# Reading a minibinder's interface with guanylate kinase

The target is bacterial guanylate kinase.

Target sequence: MGTLFVVTGPSGAGKDSVIAKARDLGLSFASITTTSTRPMRPGEAEGNPYYFVSKEEFEQKIDRGEMIEYAEVYGNYYGSTRAEVERVLKGNDVVVVKVDPQGARTFKEMIPEAHTIFIKPPSFEALEHRLVHRASDAPEVIAKRLEVARQELENLEFWNTVIVNEEGKLEDAAKQLIAVVSK

Starting binder: MRYPRSPEELLEAVKEGLNNGEELYGNLLYYLMWHGDGELDGVPPAFAEYLAANIRRAAEIIKRSRGRLSEEEKEEIRRILKDAYEKSAEIYAQ

The predicted pose of the binder on its target:
């Protein structure tokens, strides 16, 4: 009976910091446990940090439509099962999952009632500068592709909520997140 | 949808995109935007920064060339990213 909030945004936007600050300010939420095919490492256990399955089992889950969203990283699958999402929503009012924007689009396609939240830096120009240092001028031949990338990052109509995490205003961004997830 | 979500997808995009520097730059930029600070599951943060640093080196070559890469620049980009991926995969497996 809870609500799924899908949080996304670019690297350097401070998604983890905003979520952590919201928890410090009193926001209570449950998280989704990821299913992964990577081997369990010393100190880990089933369900912490992942549900560990074989690659064959994961692929069967894909074939059966049991995966909401997944990706392959270094030859191992990572993803969220429909069953785990349903389990956590049944027991909690507020459930938060953090994914990249492609994963967030997939979550919304598979769970249309999910509420998507995009956390962004104050400007694309500041983000580009941090990503590619020492660019004294931008060649005109590349400018067109940068504008396309900018437009894709700022296609804000897809996201149910957009939060701008301005430098020095982390608490304000966290309060916005609390307001969204608290109704 | 065209943008890579993993180191493997990035490496494949590089192989396919060396003849279109603008598109390759966009793919590298998108990868840095989503994974540049080590938010991938299963990837230690210091390691993700190592890969991101090498992606930035490749992006700088493309930017200086204004998207028109020489054969030498193409090979340099290929080597930088392949070597970074292979080292990152070794560390990931530990």
């Amino acid at each position: 009976m809870g609500t799924l909030f899908v949080v996304t945004g670019p690297s350097g936007a401070g998604k983890d910091s905003v979520i952590a600050k919201a928890r410090d300010l009193g926001l209570s939420f449950a998280s989704i446990t990821t299913t992964s095919t990577r081997p369990m490492r010393p100190g880990e256990a089933e369900g912490n940090p992942y549900y560990f399955v074989s690659k064959e089992e994961f692929e069967q889950k894909i074939d059966r439509g049991e995966m909401i969203e997944y990706a392959e990283v270094y030859g191992n699958y990572y993803g969220s099962t429909r069953a785990e999402v349903e389990r956590v929503l049944k027991g909690n009012d507020v459930v938060v999952v953090k994914v990249d924007p492609q994963g967030a689009r997939t979550f919304k396609e598979m769970i249309p009632e999910a509420h998507t939240i995009f956390i962004k830096p104050p400007s694309f120009e500041a983000l580009e500068h941090r990503l590619v240092h020492r660019a004294s001028d931008a060649p005109e031949v590349i400018a067109k592709r940068l504008e396309v990338a900018r437009q894709e990052l700022e296609n804000l109509e897809f996201w149910n909520t957009v939060i701008v995490n301005e430098e020095g205003k982390l608490e304000d961004a966290a309060k916005q997140l609390i307001a969204v997830v608290s109704k | 949808m065209r943008y890579p979500r993993s180191p493997e997808e990035l490496l494949e995009a590089v192989k396919e995109g060396l003849n279109n520097g603008e598109e390759l730059y966009g793919n590298l930029l998108y990868y840095l935007m989503w994974h540049g600070d080590g938010e991938l599951d299963g990837v230690p943060p210091a390691f993700a920064e190592y890969l991101a640093a090498n992606i930035r080196r490749a992006a700088e070559i493309i930017k200086r060339s204004r998207g028109r890469l020489s054969e030498e620049e193409k090979e340099e980009i290929r080597r930088i990213l392949k070597d970074a991926y292979e080292k990152s995969a070794e560390i990931y497996a530990q």

Every structure and every effect on binding here is computed, not measured.

## 1. G26A+D41Y+E60Q

Is G26A+D41Y+E60Q harmful or helpful to the complex?

Result: Helpful, by prediction, and it becomes the running best. The binder's loop residue Asp41 only grazes the target, whereas Tyr41 rests against target Ala71, Val73 and Tyr78, a patch suited to an aromatic ring. Binder Ala26 still just brushes target Arg145, and Gln60 shifts a hydrogen bond from the backbone of target His133 to that of Val132. The tyrosine is a plausible contributor, but no swap is tested alone.

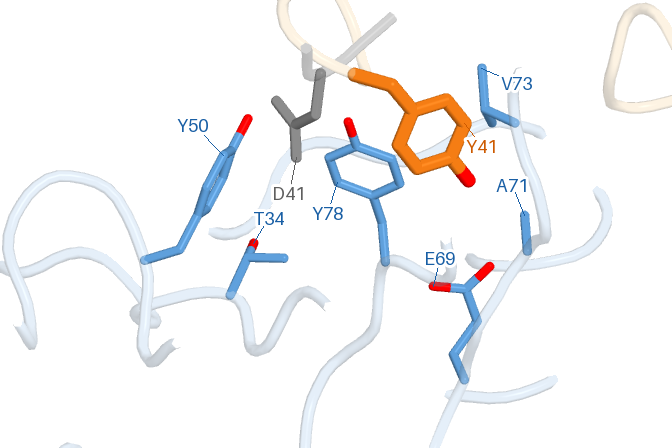
D41Y, with the old side chain gray, the new one orange and target residues, including Ala71, Val73 and Tyr78, blue. Only one of the repeated predictions is pictured each time, with dashes for its possible hydrogen bonds; a bond that most other predictions lack is treated as absent in the text.

## 2. Y3T+M33A

Does Y3T+M33A damage the interface?

Result: Yes, predicted binding suffers. In the running best, binder Tyr3 makes only light contact, but Met33 in helix 2 nestles among target Pro10, Phe124, Leu127, Leu131 and Leu153. Alanine probably leaves that hydrophobic pocket underfilled, though the variant cannot be placed reliably enough to check.

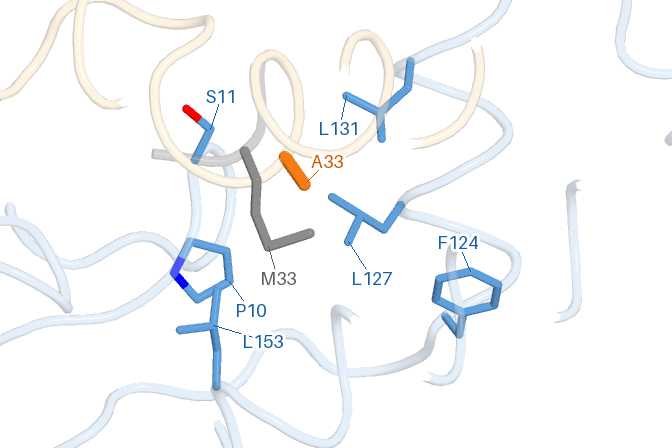
M33A beside target Pro10, Phe124, Leu127, Leu131 and Leu153.

## 3. R5S+P7L+A89W

Is R5S+P7L+A89W an upgrade or a downgrade?

Result: A large predicted downgrade. Binder Arg5 forms salt bridges with target Glu69 and Asp100, which serine cannot replace. Binder Pro7 and Ala89 both lie against target Tyr74, where bulkier residues may crowd. The new arrangement is uncertain, so these reasons are inferences.

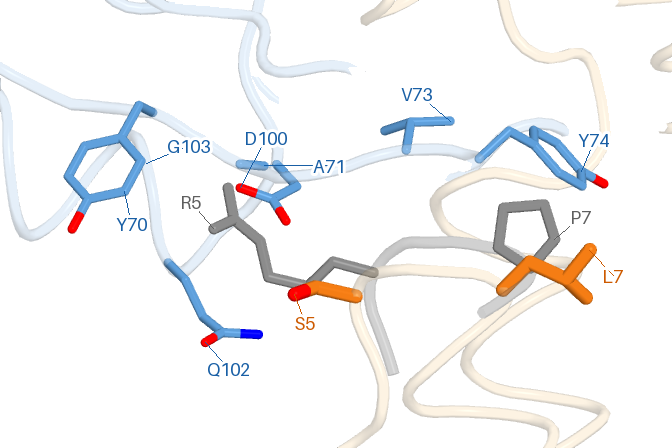
R5S and P7L near target Val73, Tyr74, Asp100 and Gln102.

## 4. E8K

Does E8K help or harm the complex?

Result: It is predicted to harm it. Glu8, in binder helix 1, hydrogen-bonds to the backbone of target Tyr74 and Gly75. Lysine trades those bonds and nearby packing for a salt bridge with target Glu72, while binder Tyr41 loses touch with target Tyr78. An acceptor for backbone amides seems worth more here than the new charge pair.

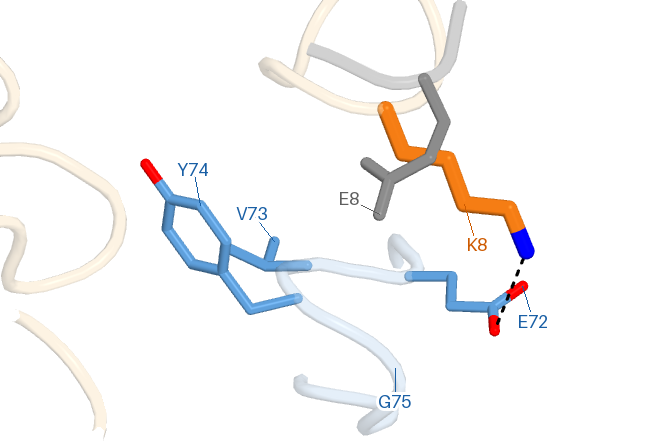
E8K with target Glu72, Val73, Tyr74 and Gly75.

## 5. P7K+Y92D

Would you expect P7K+Y92D to damage the interface?

Result: Yes, modelled binding suffers greatly. Binder Pro7 and Tyr92 both contact target Tyr74, and Tyr92, in helix 4, also hydrogen-bonds to target Tyr78. No dependable complex emerges, but two charged replacements plausibly suit this aromatic surface poorly.

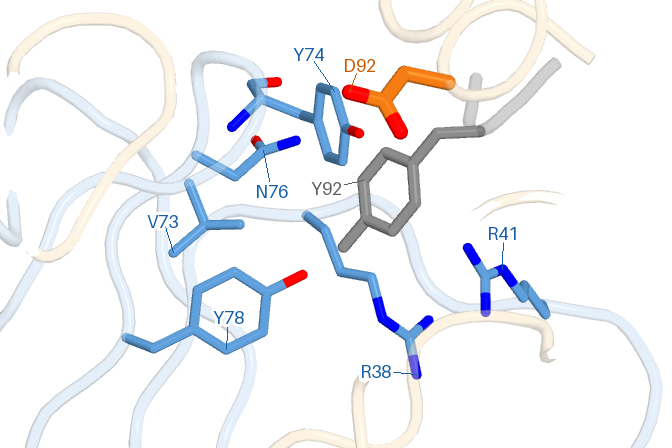
Y92D, overlaid on the earlier pose, near target Arg41, Tyr74 and Tyr78.

## 6. D37Y

For binding, is D37Y a step up or down?

Result: A long step down in the prediction. The binder's loop residue Asp37 hydrogen-bonds to target Ser11. A bulky ring may not fit there, or may reshape the loop. The variant's placement is unclear, and that bond alone hardly explains so large a loss.

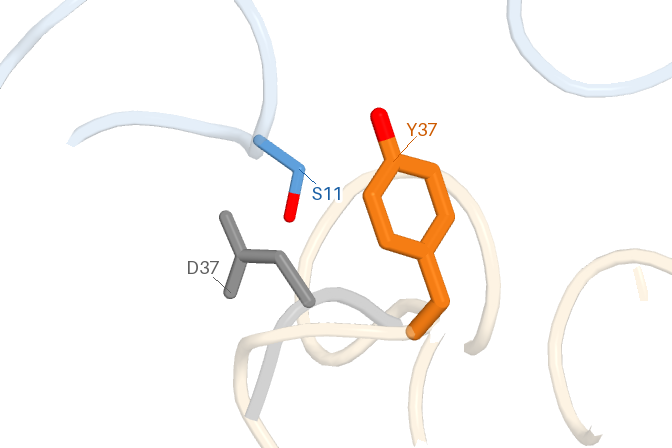
D37Y, overlaid on the earlier pose, beside target Ser11.

## 7. R5V+L32F

Is R5V+L32F helpful or harmful?

Result: Very harmful, as computed, leaving no trustworthy geometry. Valine cannot reproduce binder Arg5's salt bridges to target Glu69 and Asp100. Phenylalanine may also be too large where binder Leu32 meets target Leu131.

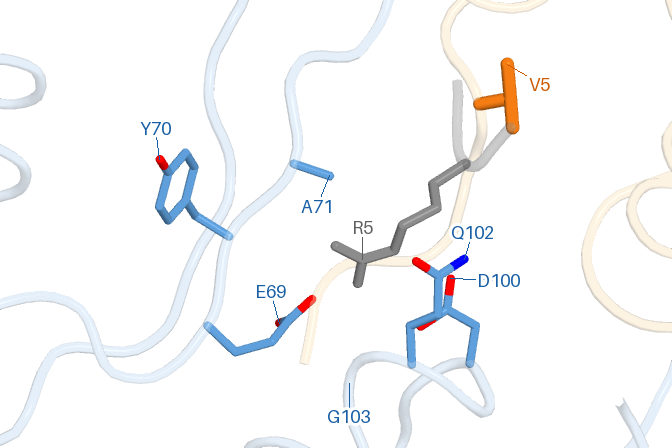
R5V, overlaid on the earlier pose, near target Glu69, Asp100 and Gln102.

## 8. L32V+W34Y

Can you tell whether L32V+W34Y damages the interface?

Result: It is predicted to benefit binding, and becomes the running best. In binder helix 2, Val32 retains contact with target Leu131. Binder Tyr34, like the tryptophan, covers target Gly9, Pro10 and Pro101, but exchanges Thr8 and Phe118 for Leu153. Elsewhere, binder Met1 settles against target Gln102 and Arg105. The smaller ring may fit better, though the swaps cannot be separated.

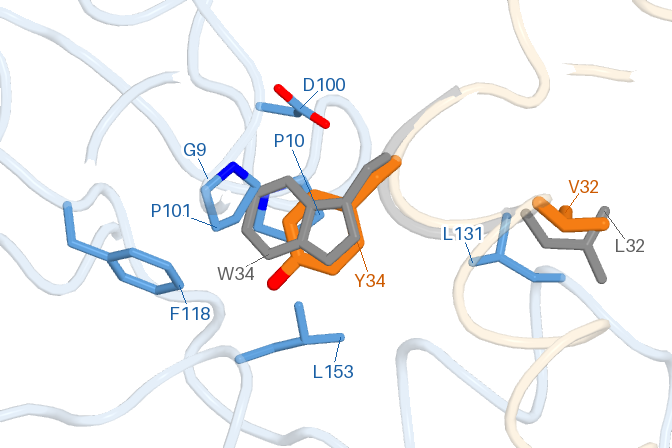
W34Y and L32V with target Gly9, Pro10, Pro101, Leu131 and Leu153.

## 9. M1N+Y34F

Is the M1N+Y34F variant an upgrade or a downgrade?

Result: A predicted downgrade. Binder Met1 lies against target Gln102, Arg105, Glu152 and Leu153, whereas asparagine merely skims Gln102. Binder Phe34 keeps the tyrosine's neighbours. The cost could come from lost terminal packing, the missing hydroxyl or both.

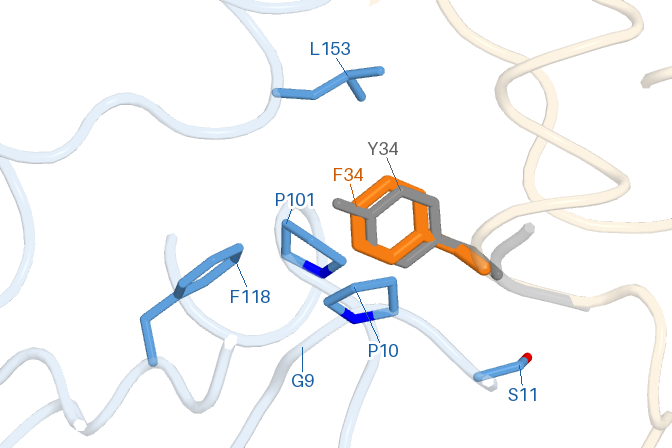
Y34F among target Gly9, Pro10, Pro101 and Leu153.

## 10. F47A

Does F47A harm or help the complex?

Result: It helps in the prediction and is carried forward. Phe47, in binder helix 3, has no consistent target contact, and alanine scarcely reaches target Tyr74, so direct contacts do not explain the gain. The effect may be indirect: binder Tyr41 gains hydrogen bonds to target Glu69 and Asp100.

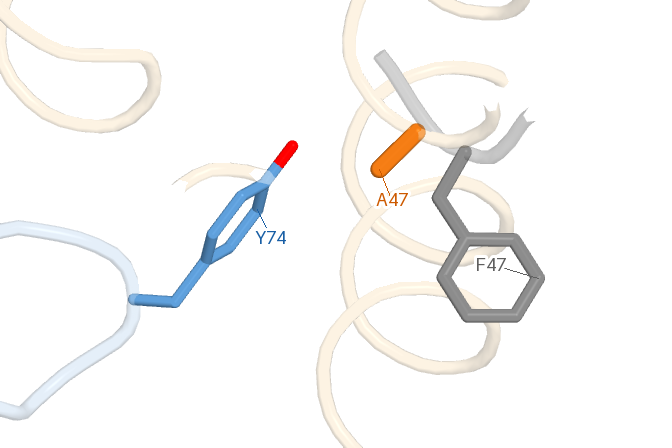
F47A near target Tyr74.

## 11. M1S+A26I+V32L

Does M1S+A26I+V32L weaken the interface?

Result: No, predicted binding improves, making this the running best. In helix 2, binder Ala26 reaches only target Arg145, while isoleucine also reaches Leu146, Ala149 and Leu153. Binder Leu32 returns, still against target Leu131, and Ser1 gives up the methionine's packing. Fuller hydrophobic coverage of the target helix may outweigh that loss.

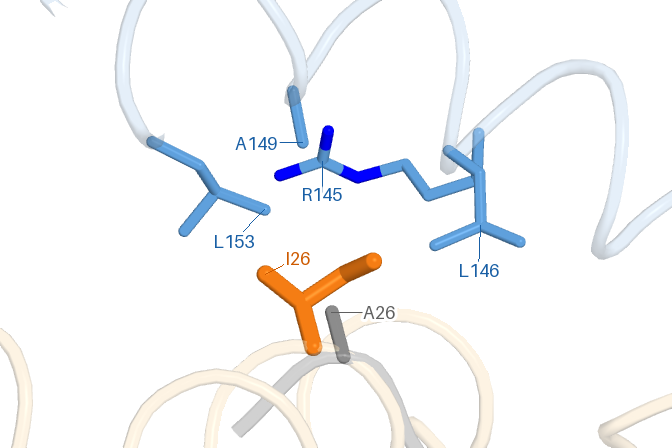
A26I against target Arg145, Leu146, Ala149 and Leu153.

## 12. R5T+L51I+G67V

Does R5T+L51I+G67V move binding up or down?

Result: Sharply down, by prediction, with no settled pose. Binder Leu51 and Gly67 hardly meet the target, whereas Arg5 pairs with target Glu69 and Asp100. Every variant lacking this arginine fares badly, suggesting that it matters, although each carries other swaps.

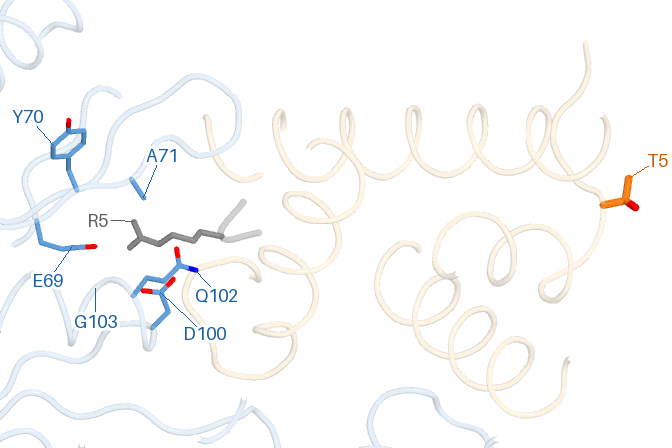
R5T, overlaid on the earlier pose, near target Glu69, Tyr70 and Asp100.

## 13. A89G

Is A89G harmful or helpful?

Result: Neither; it is predicted to be roughly neutral, and the running best keeps alanine. In binder helix 4, Ala89 leans on target Tyr74, while glycine offers that residue a backbone hydrogen bond. Binder Val43 loses contact with the same tyrosine, and gains and losses seem to cancel.

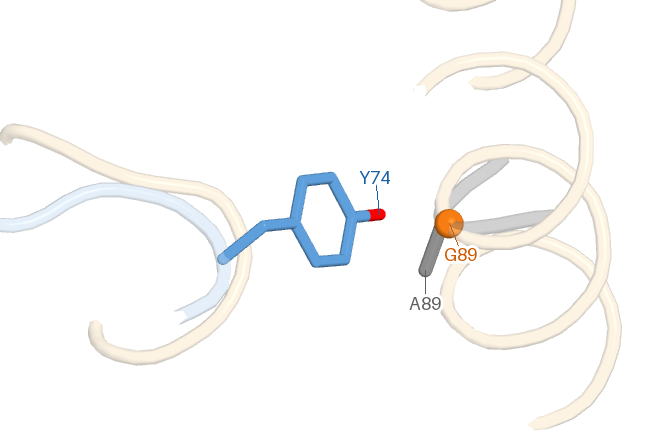
A89G beside target Tyr74.

## 14. R56K+R66F+S88V

Would R56K+R66F+S88V damage the interface?

Result: Yes, computed binding suffers severely, and the new contacts are uncertain. Binder Arg56, in helix 3, lies along target Leu131, Val132 and His133, making a hydrogen bond to His133 that lysine may miss. Valine removes the hydroxyl linking binder Ser88 to target Tyr74, and phenylalanine replaces binder Arg66 beside target Pro139. Any of these could contribute.

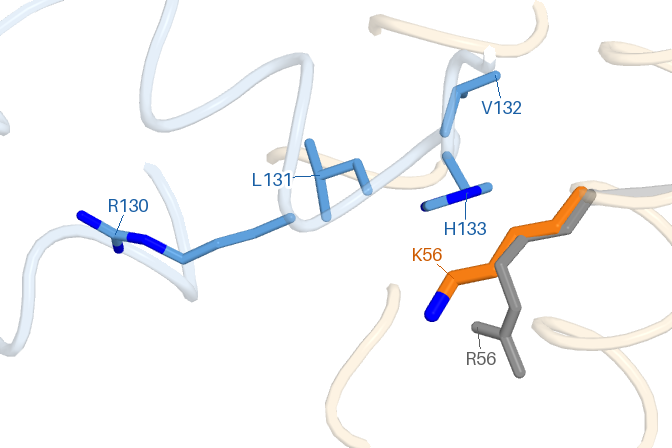
R56K with target Arg130, Leu131, Val132 and His133.

## 15. M33L+E39R+Y85L

Is M33L+E39R+Y85L an upgrade or a downgrade?

Result: A steep predicted downgrade, without a reliable structure. Binder Glu39 sits near target Asp16, so arginine might relieve repulsion. However, branched leucine may fit binder Met33's pocket poorly, and binder Tyr85 loses the ring that meets target Tyr74. The cause remains unresolved.

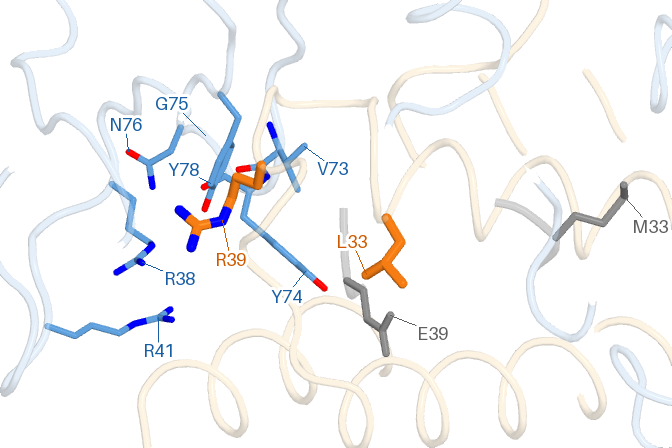
M33L and E39R, overlaid on the earlier pose, with target Arg38, Arg41, Tyr74 and Tyr78.

## What the target wants

The best design is variant 11, predicted to bind far better than the start. It carries M1S+G26I+W34Y+D41Y+F47A+E60Q.

Final binder: SRYPRSPEELLEAVKEGLNNGEELYINLLYYLMYHGDGELYGVPPAAAEYLAANIRRAAQIIKRSRGRLSEEEKEEIRRILKDAYEKSAEIYAQ

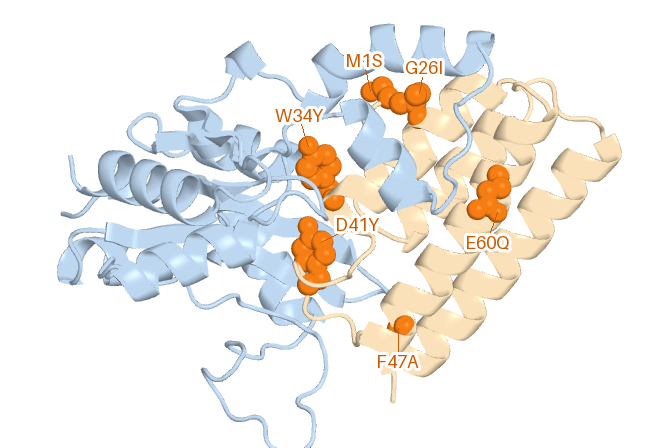
The final complex, with the target pale blue, the binder pale orange and side chains changed from the start as orange spheres.

The predictions favor a largely hydrophobic face on binder helix 2: isoleucine at 26 against target Leu146 and Ala149, flexible methionine at 33 beside target Phe124 and Leu127, and tyrosine at 34 over target Pro10 and Pro101. Leucine and valine both appear acceptable at binder position 32. They also favor an aromatic ring at binder position 41, a small residue at 47, and retaining binder Pro7, Tyr85, Ser88 and Tyr92 around target Tyr74, with alanine or glycine at 89.

Among polar contacts, they favor binder Arg5 facing target Glu69 and Asp100, binder Glu8 on the backbone of target Tyr74 and Gly75, and binder Arg56 beside target His133.

Single swaps argue against lysine at binder position 8 and tyrosine at 37. Less certainly, since the swaps come in groups, the predictions discourage removing binder Arg5, replacing Met33, or putting charge or extra bulk at positions 7, 89 and 92.